Target, an RNA 2',3'-cyclic phosphodiesterase from Anaerosporobacter (possibly one domain of it): MRLFIAINFTPEVKEQLYKAIQDLSKEAVSGNFTRISNLHLTVAFLGEVSSNRLHDIRKIINQTAFGFDVFEIEIGGLGKFINQGEFLYWCGIRENETLDKLQQSLIQGLKANEFLVDDKPFKPHITLGRRCRMNSNFDEKEFAKMIVPIRMKVTTINLMKSEYRDGSLTYSSIGEVKLKG

Starting design, a 75-residue minibinder: MKIDLEELAKNLGAVFVSSPEEEDGAKIYVLEYEGKEYMFLLIDGKLYYGFYFGDDSDEETSKKIYKELKKLEKQ

The two are predicted to dock like this:
């Protein structure tokens, strides 16, 4: 099964991010825009994992979560990646020491249990759209100014499963773990 | 061409940051050059250069580095 660990957004935050996605898509000739149901912040990607390792992963997530109080993140800013008129657009996360420590603690726990994870420095981001081709009159700088910072309380960490369903990528939570209140 | 982007960035004196998100094989790389960070994305065998509106990144320099990386990719 393909697994990753993520912070999921509240319905209110998802709606705000999706508004930005909708506004961006109105300026596009074409693109693959992120569905509201797929909005999340990935903190660790596990790849293909045998189901007999699920207990170990849940244990690691629980041990990590026990070490952290609920904390706030701030979503905002616009970034892009460019290849010959093809764009990927994303929102960033304001530098957050607690988020970085949480991610690092999780990676260390996974490595100590022999999971194959990337331990390079963390760059959190939220994809708005991929393979976008934009109208010639699109004002990127003006769009970037219209992205209002979004604050959200992080209360849980989720073990997520990714699978193809009817030719589209579907994410489902198979384990939700609360941080210390 | 499947050049190891990590090895190329190392030769340029760069530091790698990989994205934990690997949907469709996406990886983000950060190169530090002259005290500034420049982001690149590798997805579906395509290399993209990055720009972030909320910081002091330089799109022109990012594009210049990208062009040098593309020359090495063709070798």
């Amino acid at each position: 099964m393909r697994l990753f660990i993520a912070i999921n957004f509240t319905p209110e935050v998802k709606e705000q991010l999706y508004k930005a996605i909708q506004d961006l898509s109105k300026e596009a000739v074409s693109g693959n825009f992120t569905r509201i149901s797929n909005l999340h912040l990935t903190v660790a990607f596990l790849g293909e994992v045998s189901s007999n390792r699920l207990h170990d992963i849940r244990k690691i997530i629980n041990q990590t979560a026990f070490g952290f109080d609920v904390f706030e993140i701030e979503i905002g800013g616009l970034g892009k990646f460019i290849n010959q008129g093809e764009f990927l657009y994303w929102c960033g996360i304001r530098e957050n020491e607690t988020l970085d420590k949480l991610q690092q603690s999780l990676i260390q726990g996974l490595k100590a249990n022999e999971f194959l994870v990337d331990d390079k420095p963390f760059k959190p981001h939220i994809t708005l759209g991929r393979r976008c081709r934009m109208n010639s009159n699109f004002d990127e700088k003006e769009f970037a100014k219209m992205i209002v910072p979004i604050r959200m309380k992080v209360t849980t960490i989720n073990l997520m499963k990714s699978e193809y369903r009817d030719g589209s990528l579907t994410y489902s939570s198979i384990g939700e773990v609360k941080l210390k209140g | 061409m499947k050049i190891d982007l990590e090895e190329l960035a190392k030769n340029l004196g760069a530091v790698f940051v990989s994205s934990p998100e690997e949907e469709d094989g996406a990886k983000i790389y950060v190169l530090e050059y002259e005290g500034k960070e420049y982001m690149f994305l590798l997805i579906d065998g395509k290399l993209y250069y990055g720009f972030y509106f909320g910081d002091d990144s330089d799109e022109e320099t990012s594009k210049k580095i990208y062009k040098e990386l593309k020359k090495l990719e063709k070798q």

The site spanned two regions of the target. Along its K80–N83 strand, the binder's fourth strand paired backbone to backbone, with nonpolar side chains resting on nearby target residues L78, F81 and W90. The binder's first strand and the following loop reached a more polar region around target H40, T42 and R130. None of these binders was made or assayed; all structures and binding effects are computed.

## Variant 1: the second helix

E59D was predicted to be harmful. Binder E59 had formed a salt bridge with target K80, whereas aspartate made no lasting contact. With the same charge but one methylene fewer, it probably could not reach the lysine.

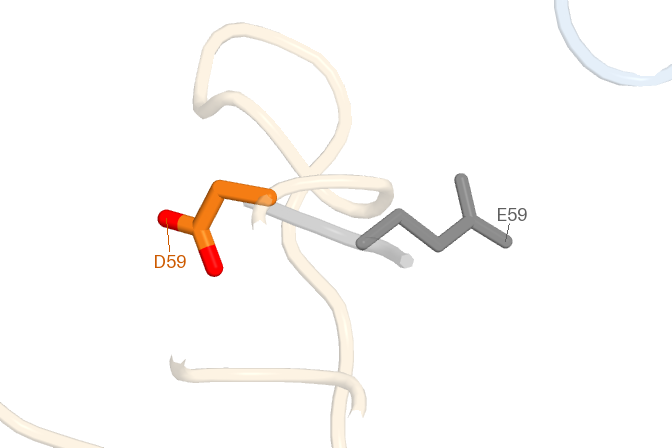
E59D, with the old binder overlaid on the new pose and no target residue near enough to draw; close-ups show old side chains gray, new ones orange and target residues blue. Throughout, dashed lines are the polar contacts of just the one model drawn; a bond that most other predictions lack is treated as absent in the text.

## Variant 2: positions 16, 47 and 53

With F16M, L47A and F53L, computed binding went down sharply. Binder F53 had spread across target L78, K80, E140, K141 and A144. Leucine kept the backbone hydrogen bond to L78 but lost K141 and A144, suggesting that this patch needed a broader side chain. Binder A47 also lost the backbone bond to target N83, while M16 settled against target K120, so the cost could not be assigned to one edit.

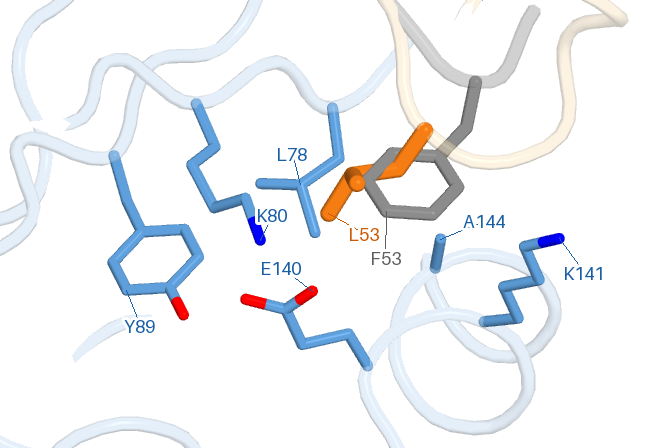
F53L beside target L78, K80, E140, K141 and A144.

## Variant 3: positions 18, 51 and 52

Predicted affinity fell after S18D, F51L and Y52K. Binder Y52 had hydrogen-bonded to the target's G76 backbone and lain against G77, L78 and W90; lysine retained only W90. Binder D18 brought a negative charge close to target D118. Either could have hurt, whereas L51 preserved the strand pairing and added contact with target I82.

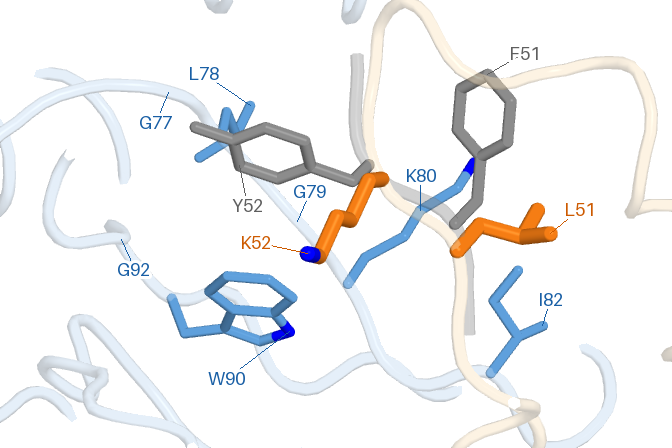
Y52K and F51L near target G77, L78, K80, I82 and W90.

## Variant 4: positions 20, 23 and 51

Together, P20T, E23P and F51K were predicted to be beneficial, and this variant became the current lead. Binder P23 gave up glutamate's hydrogen bonds to target H40 and R130, but nestled among F4, F45 and Y171 and made a backbone bond to R2. A nonpolar ring plausibly suited those aromatics.

Binder T20 exchanged proline's contact with target T42 for a hydrogen bond to the K123 backbone, and binder residues 16, 18 and 19 gained bonds nearby. Binder K51 paired with target K80 as phenylalanine had. No edit's share of the gain was isolated.

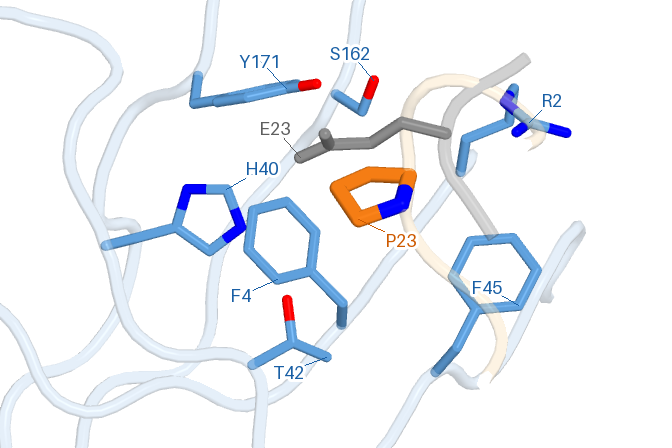
E23P among target R2, F4, F45 and Y171.

## Variant 5: the first strand

T20E alone was predicted to be strongly deleterious. Binder T20's hydrogen bond to the target's K123 backbone disappeared, and glutamate only grazed D118, K123 and H125. The binder also lost its E6 salt bridge to target K120 and its S18 bond to P121. A long, charged side chain probably disturbed the fit of the whole segment.

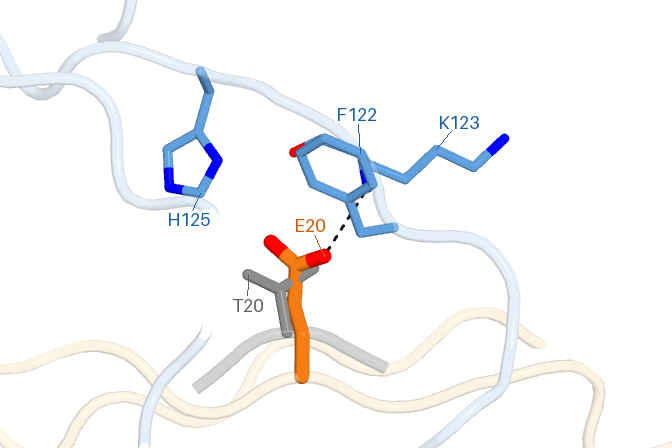
T20E near target F122, K123 and H125.

## Variant 6: positions 21, 22 and 49

E21Q, E22F and Y49L sent computed binding far down. Binder E22 had hydrogen-bonded to target T42 and H125. Phenylalanine covered both but could not replace those bonds, a likely source of the loss. Binder L49 kept its backbone pairing with target I82 but lost the side-chain contact, while Q21 still rested on target F45.

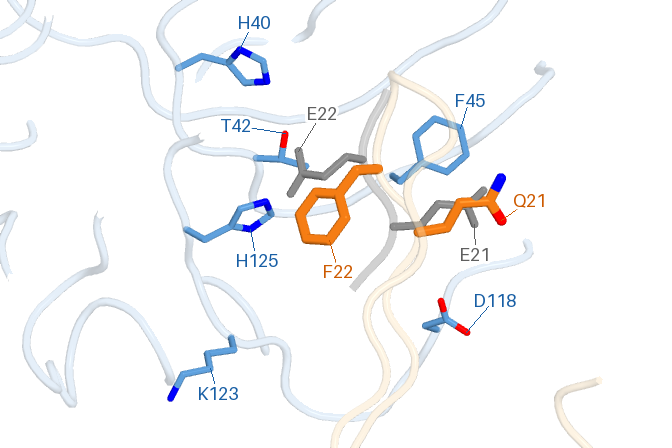
E22F and E21Q near target T42, F45 and H125.

## Variant 7: positions 22, 28 and 48

The combination of E22N, I28K and Y48L was predicted to be harmful. Binder N22, though polar, lost the hydrogen bonds to target T42 and H125, hinting that a carboxylate mattered here. Binder L48 stayed against target F81, I82 and N83 but lacked tyrosine's contact and hydrogen bond with E86. Binder K28 remained on target F81 and H125 and added a bond to the K123 backbone, apparently too little to compensate.

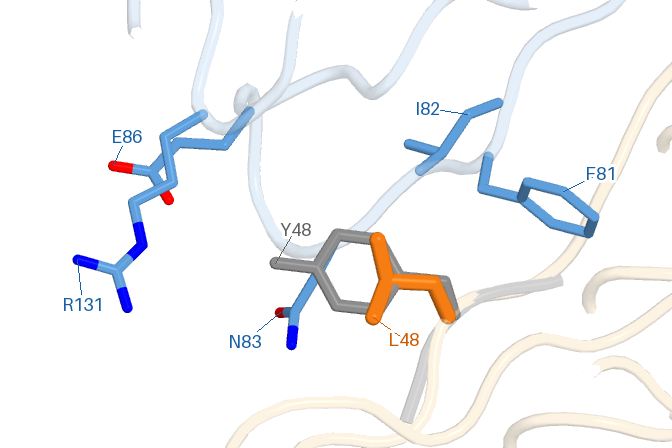
Y48L beside target F81, I82, N83 and E86.

## Variant 8: positions 6, 18 and 21

Predicted affinity fell steeply with E6Q, S18I and E21T. Neutral glutamine could not maintain binder E6's salt bridge to target K120. Binder I18 touched target P121 but had no hydroxyl to bond with its backbone as serine had. Since T21 still met target F45, these polar losses were the likelier causes.

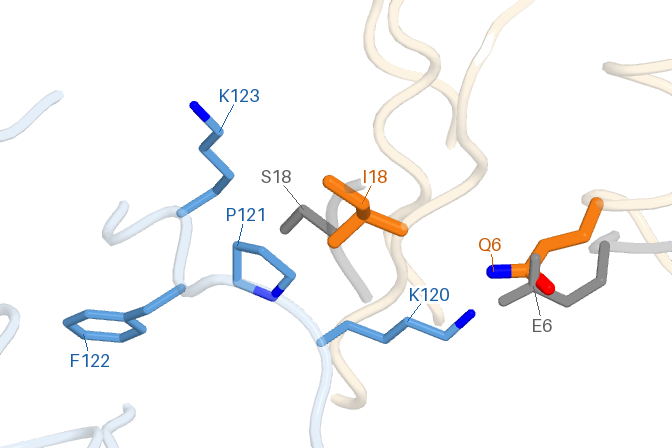
S18I and E6Q near target K120 and P121.

## Variant 9: position 16

F16V raised predicted affinity and was carried into the current lead. Valine still lay against target K120, although the backbone hydrogen bond there was lost. Binder T20 gained contact with target F122 and H125. The smaller, strand-favoring residue may have let the segment sit better, an indirect effect that its own contacts did not explain.

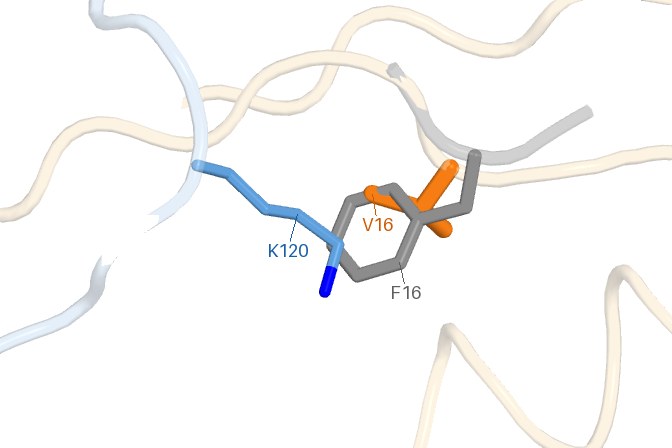
F16V beside target K120.

## Variant 10: the fourth strand

K46E, Y49W and G50V were predicted to be very harmful. Binder E46 traded lysine's salt bridge with target E86 for a hydrogen bond to N83, and W49 met target I82 much as tyrosine had. Binder V50 newly pressed on target F81 and W90, but binder Y52 lost touch with G77 and L78. Adding a side chain where glycine had none may have displaced its neighbors.

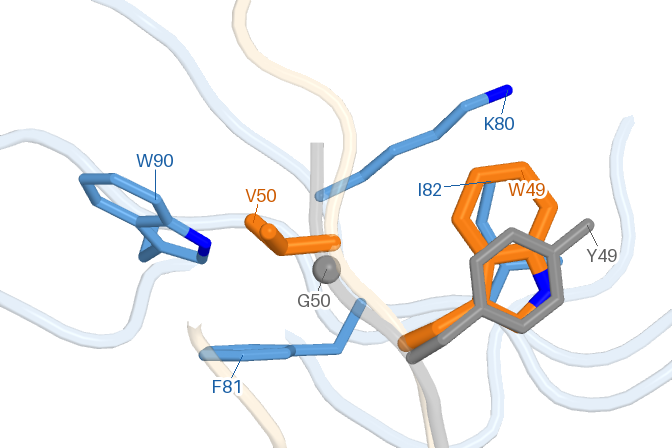
Y49W and G50V near target F81, I82 and W90.

## Variant 11: positions 22, 43 and 48

Computed binding went up with E22D, I43M and Y48W, and all three entered the current lead. Binder D22 kept the hydrogen bonds to target T42 and H125, though not one to H40. Binder M43 lay on target L88, a nonpolar partner, where isoleucine had touched R130. Binder W48 gave up the hydrogen bond to target E86 but extended the ring's coverage to F87. Better nonpolar packing plausibly contributed, as might a new salt bridge from binder K27 to target D118.

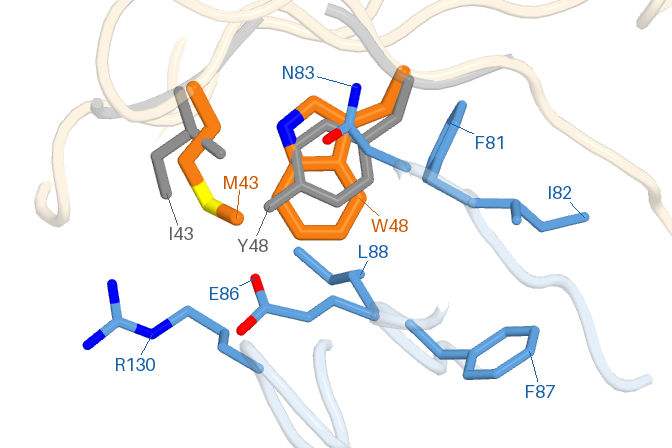
Y48W and I43M near target F81, E86, F87, L88 and R130.

## Variant 12: positions 23, 46 and 51

P23L, K46P and K51T lowered predicted affinity. Binder L23 still touched target F4, F45 and Y171 but lost the backbone bond to R2. Position 46 stayed marginal to the interface, yet neighboring binder L47 lost its backbone bond to target N83, perhaps because proline distorted the strand. Binder T51 preserved the pairing with target K80.

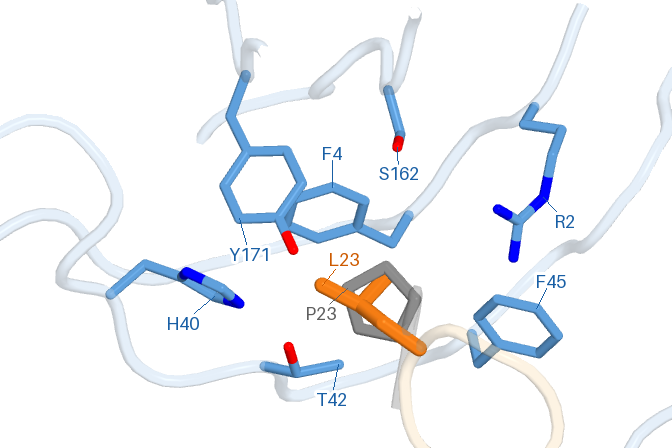
P23L among target R2, F4, F45 and Y171.

## Variant 13: positions 6, 21 and 43

E6N, E21I and M43D were predicted to be deleterious. Binder D43 left target L88 and formed salt bridges with R130 and R131, while N6 lost the bridge to target K120. Binder I21 remained on target F45, but binder P23 lost that contact. Exposed salt bridges compete with water, and the new ones may have been worth less than what was surrendered.

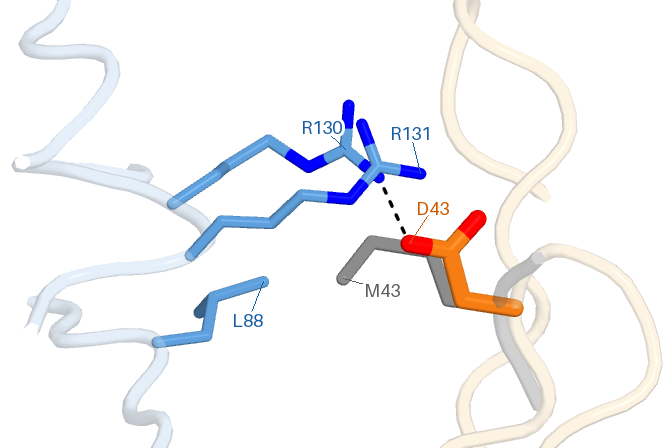
M43D near target L88, R130 and R131.

## Variant 14: the loop at position 44

D44Y was predicted to be neutral, so the current lead stood. Binder D44's salt bridge with target R131 gave way to tyrosine packing against the same arginine. Arginine can partner either a carboxylate or an aromatic ring, which may explain the tolerance.

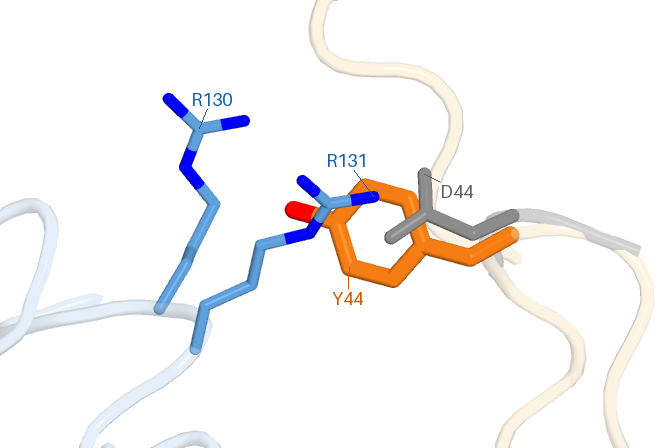
D44Y beside target R130 and R131.

## Variant 15: positions 23, 51 and 66

After P23N, K51R and Y66K, computed binding went down markedly. Binder N23 retained proline's contacts and added hydrogen bonds to target H40, T42 and Y171. Binder R51 kept the strand pairing but put its positive charge near target K80, and K66 bonded to target N83 as tyrosine had. The contacts did not readily explain so large a loss; charge repulsion or a more flexible loop may have contributed.

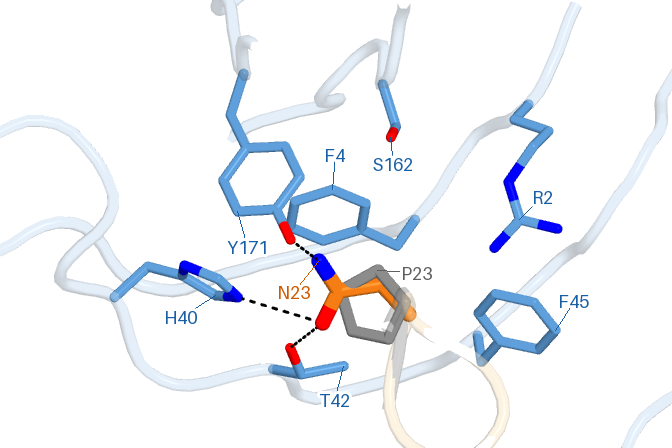
P23N among target R2, F4, H40, T42, F45 and Y171.

## What the target wants

The best design was variant 11, which carried F16V, P20T, E22D, E23P, I43M, Y48W and F51K. Its interface was modelled with confidence, and its predicted binding was far better than the start's.

Final design: MKIDLEELAKNLGAVVVSSTEDPDGAKIYVLEYEGKEYMFLLMDGKLWYGKYFGDDSDEETSKKIYKELKKLEKQ

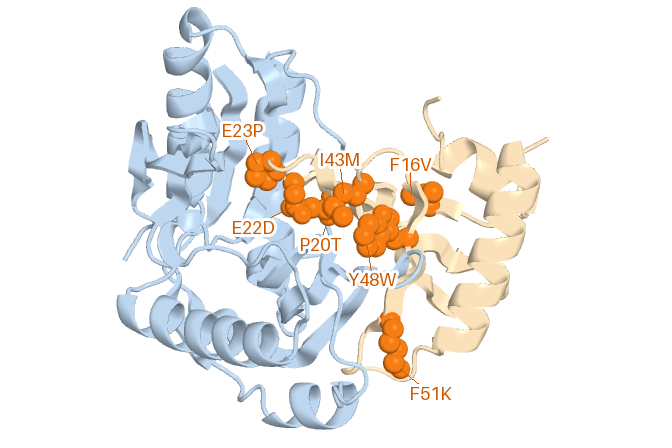
The final complex, with the target pale blue, the binder pale orange and side chains that differ from the start as orange spheres.

The predictions favored backbone pairing from binder positions 49, 51 and 53 to target I82, K80 and L78, with aromatics at 48, 52 and 53 covering the surrounding surface. Nonpolar binder residues at 28, 39, 41 and 43 complemented target F81, L88 and W90.

In the other region, they favored valine at binder position 16, small hydroxyl side chains at 18 and 20 for the target's P121–K123 backbone, a carboxylate at 22 for target T42 and H125, and proline at 23 among the target's aromatics. Binder glutamates at 6 and 59 reached target K120 and K80, while position 44 accepted aspartate or tyrosine.

The clearest edits to avoid, each predicted to be harmful alone, were glutamate at binder position 20 and the shorter aspartate at 59. Combined edits also argued, less decisively, against losing the carboxylate at 6 or 22, shrinking the aromatics or adding bulk at G50. Extra hydrogen bonds and salt bridges did not by themselves ensure better predicted binding.